The target, an SCP2 domain-containing protein from a Methanomicrobia archaeon: MYTLLKQLGIEAEEKGKQELEGPAKAIKTAFYRVLAPIVFNIQTETECYCYIFQKDGSVTLLTELDDKPDVTLIGPYEEVLYLLQTRDKERFEMAQRTRTIKIDTNTFQGSLAVTKLREMFL

The starting antibody Fv: VH: EVQLVESGGDLVKPGGSLKLSCAASGFTFKDAVMSWVRQTPDKRLEWVATIMQDEDLKYYPDSVKGRFTISRDNAKNTLYLQMSSLKSEDSAMYYCARTDIEGRFGFDYWGQGTLVTVSA VL: DIVMTQSPSSLTVTAGEKVTMSCTSSQSLYNSHNKLNYLTWYQQKPGQPPKVLIYWASNRYSGVPDRFTGSGSGTDFTLTISSVQAEDLAVYYCQNTYTKTLTFGGGTKLELK

The predicted pose of the binder on its target:
């Protein structure tokens, strides 16, 4: 899972910095200008991770949970791995409806950030 | 300079509907995060809704979720609140507010408010 | 949801006196990633909408007089008015700007003798 998350983090950083360097549109840059820093925990029964998304578009990946996340994805290791590998939006939504996975929003910024985080990873 | 002018407050019966408007001027409305905040007769303040700039992302507390809809028309510099299934506890002065990005979602400008009364 | 508790509910003072009022939250409003406390103070004069005073617990908004000072961290916050003026007659509210639901304190009413 670490290698996958590292690559997804690099991809998110590249795209975010590209969005910030181009002609700024309020919609595309709101995540960075308004909501960041955003702390995103990923919690499984065996492995735990944390992304930190900064205002400048930089992305840090840690191999531990943050104590005060904005958003937490919780689910079984194999299901989380499969969903992030395939980026299958319909399967992700089904897993959430059946409570196989859970998205907790812990802060007001987290609630506003969820849609953008889904776009980054799905 | 910054001006927010609410309208549409009225007396309605329980279960009724009402749409509030807020005319904005003195800033670039399409770039602003906008909110509704209400003050009940006992002077308590309650956050009601927030809408992001052009993404149309909308957020509500559980007390109004499913009953209220925030919206905006950036061409008309106007914020809206559509209220349905109104209850007596929704009686309040409703303020249009600009959400302060630098203050992390405090409200840096408020209108004068529009009064909503829900009474049998 | 974070419960915001203000005390006292009202104060009566003489102009020129120093006033201190308290705001406590049921959870910490401190974010260690940016080292900020997500608390805002408002002033509401009679017949007027609320007006913002302080952001991030201790930063004055532009145009707010120096006599207004915000302080505190974590769960305990204080608004101090160093020398109360007649125009400071108002209700003062604190607000959590950190959690999923934005919540306000019940207010402290400042009255002059």
């Amino acid at each position: 899972m670490y290698t996958l998350l590292k690559q997804l983090g690099i991809e998110a950083e590249e795209k975010g910095k590209q969005e910030l360097e181009g002609p700024a549109k309020a919609i595309k840059t709101a995540f960075y200008r308004v909501l960041a820093p955003i702390v995103f925990n990923i919690q499984t029964e065996t492995e735990c991770y944390c992304y930190i998304f900064q205002k400048d578009g930089s992305v840090t990946l840690l191999t531990e949970l943050d104590d005060k996340p904005d958003v937490t994805l919780i689910g079984p290791y194999e299901e989380v791995l499969y969903l992030l590998q395939t980026r299958d939006k319909e399967r992700f939504e089904m897993a959430q409806r059946t409570r196989t996975i859970k998205i907790d929003t812990n802060t007001f910024q987290g609630s506003l950030a969820v849609t953008k985080l889904r776009e980054m990873f799905l | 300079e910054v001006q927010l002018v609410e309208s549409g407050g009225d007396l309605v019966k329980p279960g009724g509907s009402l749409k509030l408007s807020c005319a904005a001027s003195g800033f670039t409305f399409k770039d602003a995060v906008m909110s509704w905040v209400r003050q009940t007769p006992d002077k308590r303040l309650e956050w009601v809704a927030t809408i992001m700039q052009d993404e149309d992302l909308k957020y509500y507390p559980d007390s109004v979720k499913g009953r209220f809809t925030i919206s905006r028309d950036n061409a008309k510099n106007t914020l809206y609140l559509q209220m349905s299934s109104l209850k007596s506890e929704d009686s309040a002065m409703y303020y249009c507010a600009r959400t302060d990005i630098e203050g992390r979602f405090g409200f840096d400008y408020w209108g004068q408010g529009t009064l909503v009364t829900v009474s049998a | 949801d974070i419960v915001m508790t203000q005390s006292p509910s009202s104060l009566t003072v003489t102009a020129g006196e120093k006033v201190t009022m308290s705001c406590t939250s049921s959870q910490s409003l401190y974010n260690s990633h940016n080292k900020l406390n997500y608390l805002t103070w408002y002033q509401q004069k009679p017949g007027q909408p609320p007006k913002v005073l302080i952001y991030w617990a201790s930063n004055r908004y532009s145009g707010v007089p120096d006599r207004f000072t915000g302080s505190g961290s974590g769960t305990d916050f204080t608004l101090t008015i160093s020398s109360v003026q007649a125009e400071d007659l108002a209700v003062y509210y604190c607000q959590n700007t950190y959690t999923k639901t934005l919540t306000f304190g019940g207010g402290t009413k400042l009255e002059l003798k």

Residues are numbered sequentially along each chain, with antibody residues marked VH or VL. Every structure and outcome described here was computed, and none was measured.

The modelled site centred on a target helix bearing F108, Q109, S111, L112 and T115. Target F108 lay against VH W47, VH T50, VH F105 and VL L102, and its backbone was hydrogen-bonded to the backbones of VL Y98 and VL T99. The VH loops also reached the helical target residues I27, V34 and L35, while VL CDR1 met a strand and loop region containing target V39, D66 and K68. Each design was made from the current lead and compared with it, beginning with this Fv.

## Design 1: VL L102Y

VL L102Y, in CDR3, was predicted to be deleterious. Tyrosine touched target F108 as leucine had, but the binding pose moved. VH W47 and VH T50 lost target F108, and VH D54 lost target I27. New contacts, including VH M52 with target F108, did not compensate. The rigid ring may have been hard to accommodate beside the target's phenylalanine.

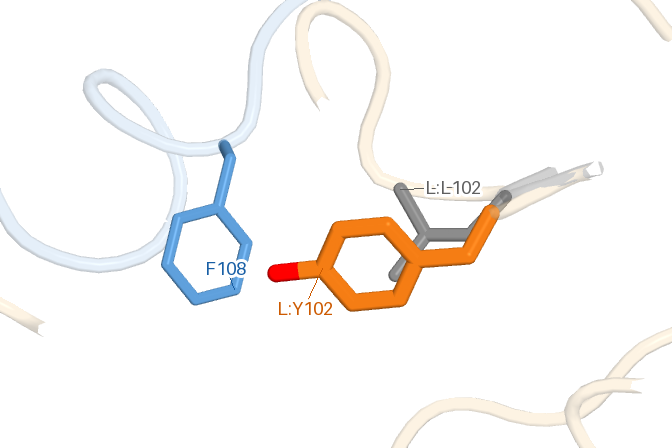
VL L102Y beside target F108, with the old binder laid onto the new pose, the old side chain in gray, the new one in orange and the target in blue. Here and below, any dashes link polar atoms that lie close in one sampled model; the text counts only contacts that most of the models share.

## Design 2: VH R104T

The CDR3 substitution VH R104T left predicted affinity about the same. Arginine had hydrogen-bonded to the backbone of target A36, but also sat near the like charge of target K55. Threonine made no stable contact, and VL Y38 gained a hydrogen bond to target Q109. The lost bond was plausibly offset by this new one and by reduced repulsion.

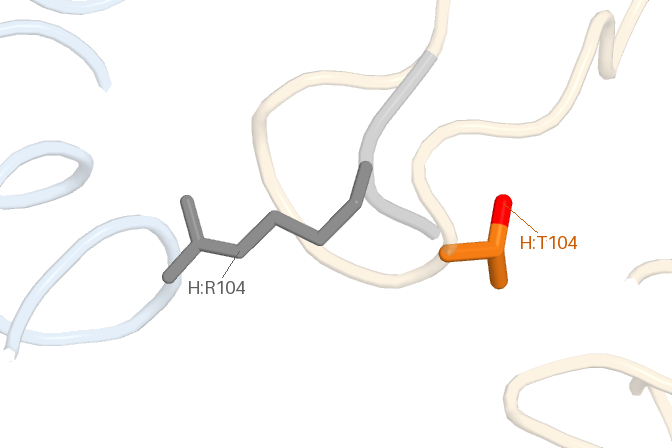
VH R104T, with the old binder overlaid on the new pose and no target residue near enough to draw.

## Design 3: VL Y98F

VL Y98F, in CDR3, brought a predicted loss. Phenylalanine kept both the packing against target T107 and the backbone hydrogen bond with target F108, so the contacts did not explain the result. Since the two side chains differ only by a hydroxyl, that group presumably contributed in some subtler way.

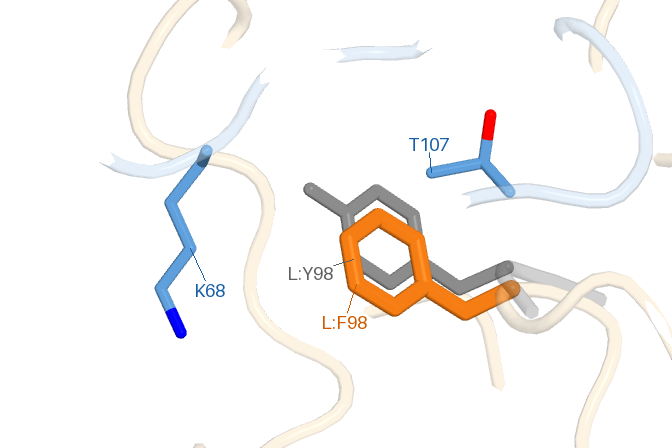
VL Y98F with target K68 and T107.

## Design 4: VL Y98V

With VL Y98V, predicted affinity fell sharply. The backbone bond to target F108 survived, but the short valine no longer rested against target T107, and VH D54 lost target I27. A backbone bond can outlast a change of side chain, whereas packing depends on reach and shape, which valine probably lacked here.

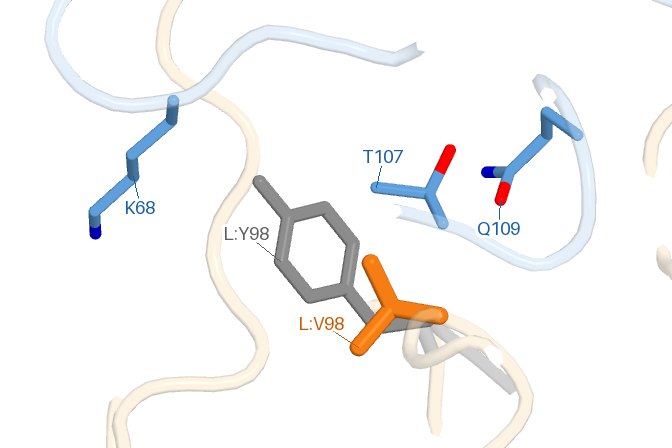
VL Y98V with target K68, T107 and Q109.

## Design 5: VH D54E

VH D54E, in CDR2, was predicted to be neutral. Glutamate kept the negative charge and the contact with target I27. Elsewhere, VH Y59 lost its hydrogen bond to the backbone of target L112, and VL H33 lost its packing against target D66. The position seemed to have room for an extra methylene, but no use for it.

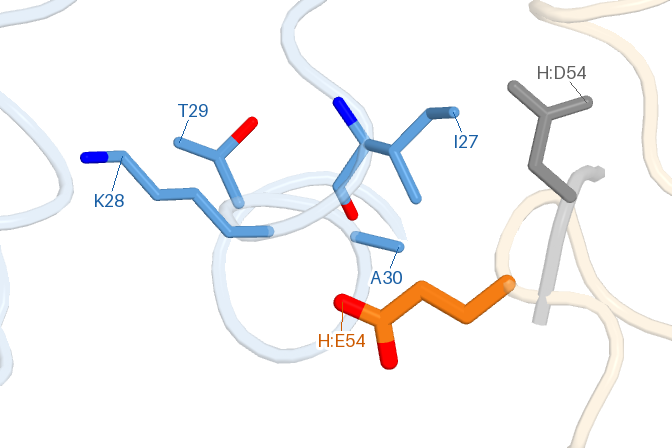
VH D54E alongside target I27, K28, T29 and A30.

## Design 6: VL H33V

The design carrying VL H33V, in CDR1, was far inferior by the score. Histidine had lain against target V39, I52 and D66 and formed a hydrogen bond to that aspartate. Valine touched only target P37 and V39, and VH F105 also lost target L112. A valine side chain cannot donate a hydrogen bond to a carboxylate, which, together with the altered packing, probably accounted for the loss.

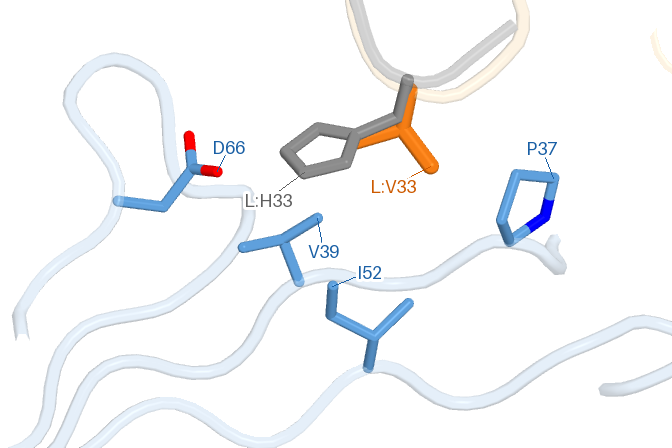
VL H33V among target P37, V39, I52 and D66.

## Design 7: VL Y98K

Predicted affinity fell with VL Y98K. Lysine preserved the backbone bond to target F108 but gave up the packing on target T107. The pose changed, bringing VH T99 against target F108 while VH W47 and VH T50 moved off it. Phenylalanine, valine and lysine had all fallen short, suggesting that the whole tyrosine side chain mattered, both ring and hydroxyl.

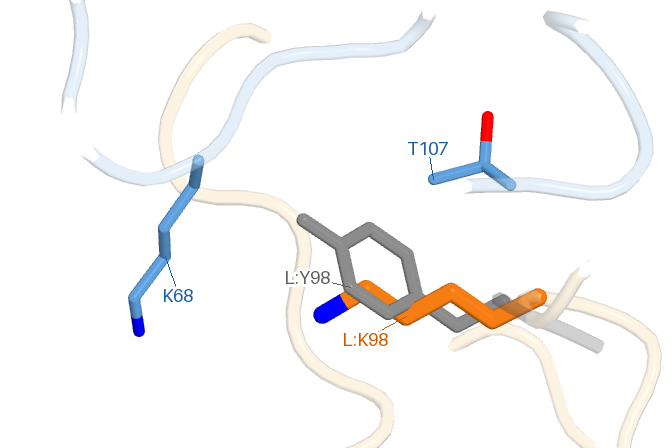
VL Y98K with target K68 and T107.

## Design 8: VH R104V

VH R104V produced neither a predicted gain nor a loss. Valine had no lasting target contact, so both the bond to target A36 and the charge near target K55 disappeared. The Fv settled differently, gaining a salt bridge from VH E102 to target R33 while VH Y59 let go of target L112. These and other exchanges apparently balanced out.

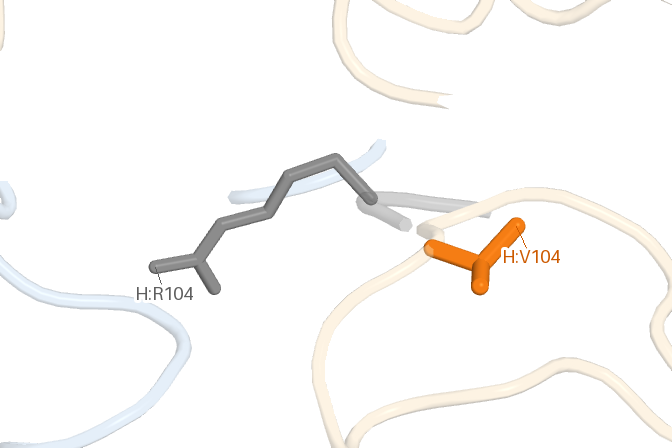
VH R104V, with the old binder superposed on the new pose and no target residue within drawing range.

## Design 9: VH R104L

VH R104L was level with the current lead by the score. Leucine only grazed target V34 and could not replace arginine's hydrogen bond to target A36. With threonine, valine and leucine all tolerated, arginine seemed to offer little net benefit, perhaps because its bond came at the price of approaching target K55.

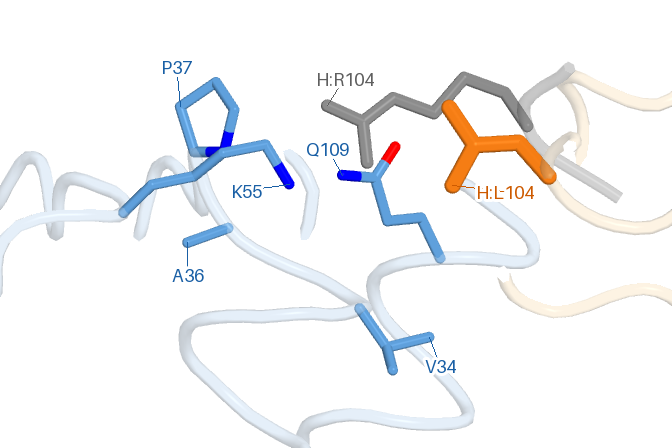
VH R104L with target V34, A36, P37, K55 and Q109.

## Design 10: VH D54G

Predicted affinity held steady with VH D54G. Removing the side chain reduced the packing against target I27 to a glancing touch, and VH F105 lost target L112. Neither lengthening nor deleting the aspartate side chain had mattered, so its contact with target I27 was probably worth little.

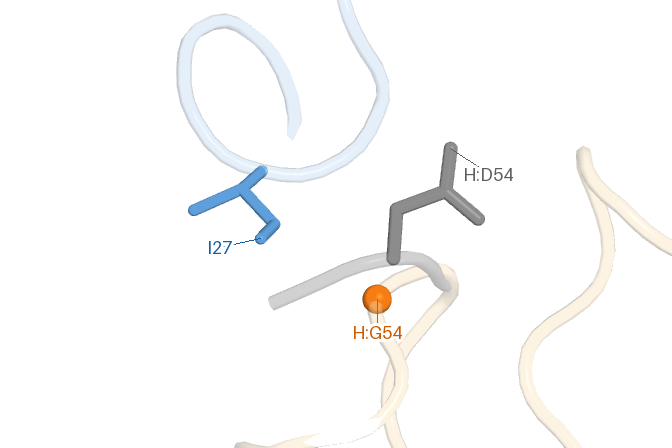
VH D54G next to target I27.

## Design 11: VH D31P

In CDR1, VH D31P was predicted to be neutral. Aspartate had only brushed target A26, whereas proline settled against target I27, a reasonable partner for its nonpolar ring. However, VH D54 lost that same isoleucine, and VH Y59 lost its bond to target L112. The new contact appeared to replace existing ones without adding to them.

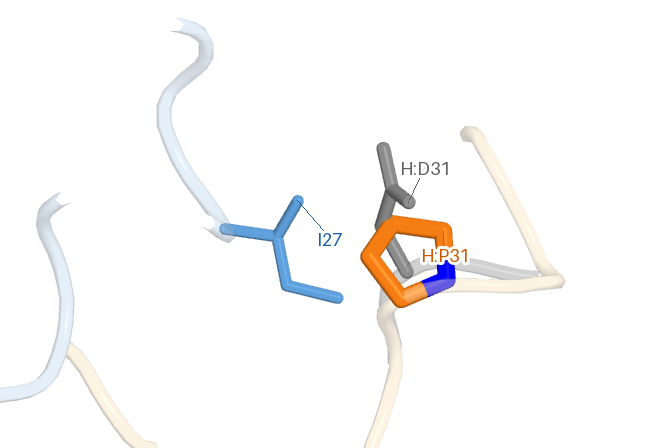
VH D31P near target I27, with the old binder laid onto the new pose.

## Design 12: VH L57F

VH L57F, in CDR2, made no appreciable difference to predicted affinity. Phenylalanine lay against target T115, just as leucine had. VL N34 picked up target P37, while VH D54 lost target I27 and VH Y59 lost its bond to target L112. The larger side chain found no additional partner, which may be why its bulk did not help.

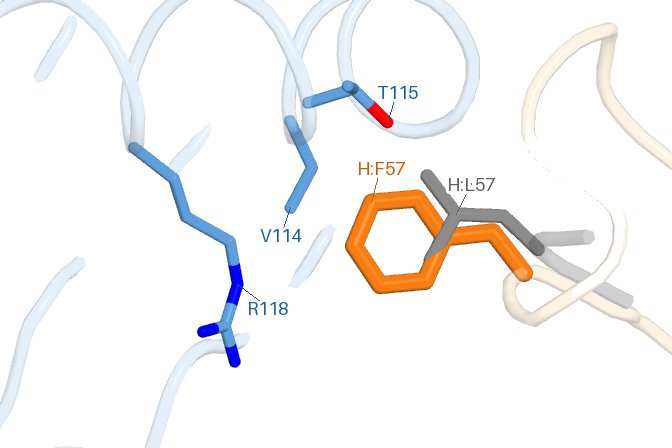
VH L57F with target V114, T115 and R118, the old binder overlaid on the new pose.

## Design 13: VH E55G

The CDR2 substitution VH E55G was neutral by the score. Neither glutamate nor glycine touched the target consistently, and the other contacts were unchanged, as might be expected of a position outside the interface. The starting Fv remained the current lead, with no substitution carried forward.

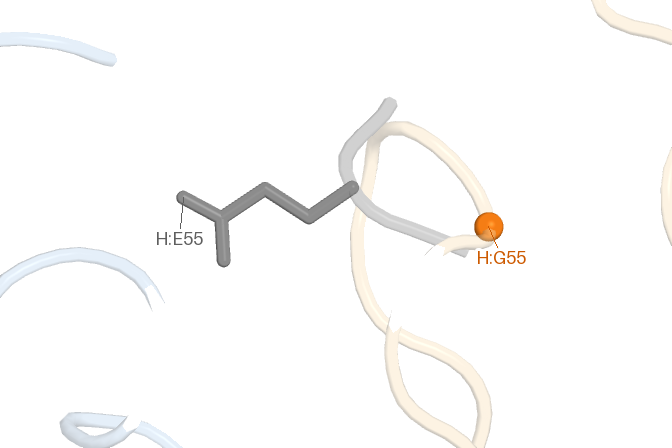
VH E55G, with the old binder placed on the new pose and no target residue close enough to show.

## Design 14: VL K100P

VL K100P, in CDR3, gave a predicted gain and became the current lead. Lysine's hydrogen bond to target T105 was exchanged for proline packing against target N106 and T107, the loop leading into the central helix. VH Y59 lost its bond to target L112. The compact ring probably fitted this loop better than a long, flexible lysine. Because proline restricts the backbone, it may also have steadied the neighbouring VL residues that bonded to target F108.

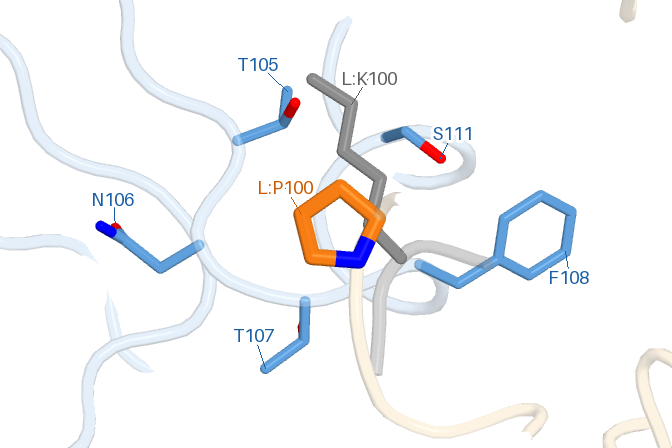
VL K100P with target T105, N106, T107, F108 and S111.

## Design 15: VL L102R

Adding VL L102R to the current lead raised predicted affinity, and the substitution was kept. Arginine lay against target F108, as leucine had. VH V33 and VH M52 now reached that ring too, and VH Y59 gained a hydrogen bond to target T105, although VL P100 lost target N106.

Arginine can offer an aromatic ring both aliphatic packing and a cation–π interaction, and its flexibility may have allowed a fit that tyrosine could not achieve. That comparison is tentative, because tyrosine was tried without VL K100P and arginine only with it.

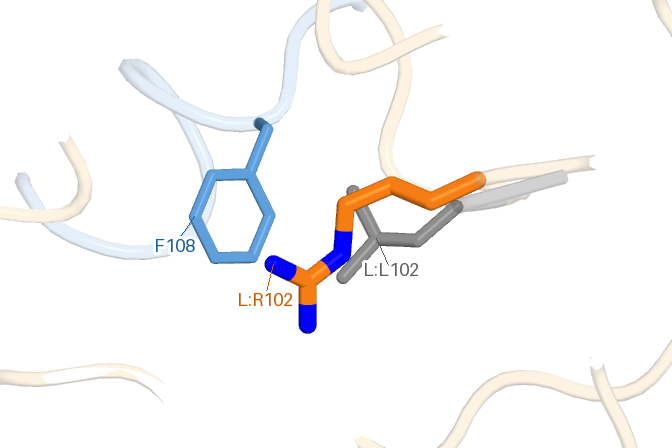
VL L102R beside target F108.

## What this target wants from a binder

The best design overall carried VL K100P/L102R: VH: EVQLVESGGDLVKPGGSLKLSCAASGFTFKDAVMSWVRQTPDKRLEWVATIMQDEDLKYYPDSVKGRFTISRDNAKNTLYLQMSSLKSEDSAMYYCARTDIEGRFGFDYWGQGTLVTVSA VL: DIVMTQSPSSLTVTAGEKVTMSCTSSQSLYNSHNKLNYLTWYQQKPGQPPKVLIYWASNRYSGVPDRFTGSGSGTDFTLTISSVQAEDLAVYYCQNTYTPTRTFGGGTKLELK

It was far superior to the starting Fv by the score, and its interface was predicted with confidence. Although the VH sequence was unchanged, its contacts in the final model differed: VH D54 formed a salt bridge with target R118, and VH L57, I101 and E102 met target V114, I27 and V34, respectively.

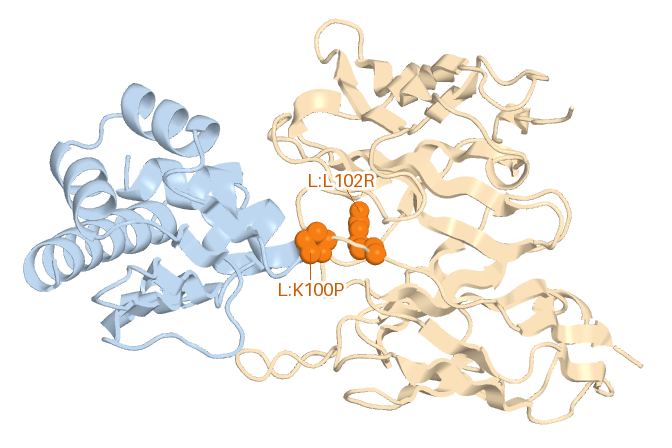
The whole final complex, with the target in pale blue, the binder in pale orange and the side chains of VL K100P/L102R as orange spheres.

The predictions favored a binder that surrounded target F108 and held the loop just before it. In VL CDR3, that meant tyrosine at 98 to cover target T107 while its backbone bonded to target F108, proline at 100 to pack against the same stretch and, alongside that proline, arginine at 102 against the aromatic ring. VH V33, M52 and T99 completed the enclosure. A second anchor was VL H33, whose polar ring combined packing near target V39 with a hydrogen bond to target D66.

The predictions argued against phenylalanine, valine or lysine at VL 98, valine at VL 33 and, at least in the starting Fv, tyrosine at VL 102. The substitutions tried at VH 31, 54, 55, 57 and 104 were tolerated in that Fv but brought no predicted gain. Side-chain choice mattered most where VL met the target, around target T107, F108 and D66.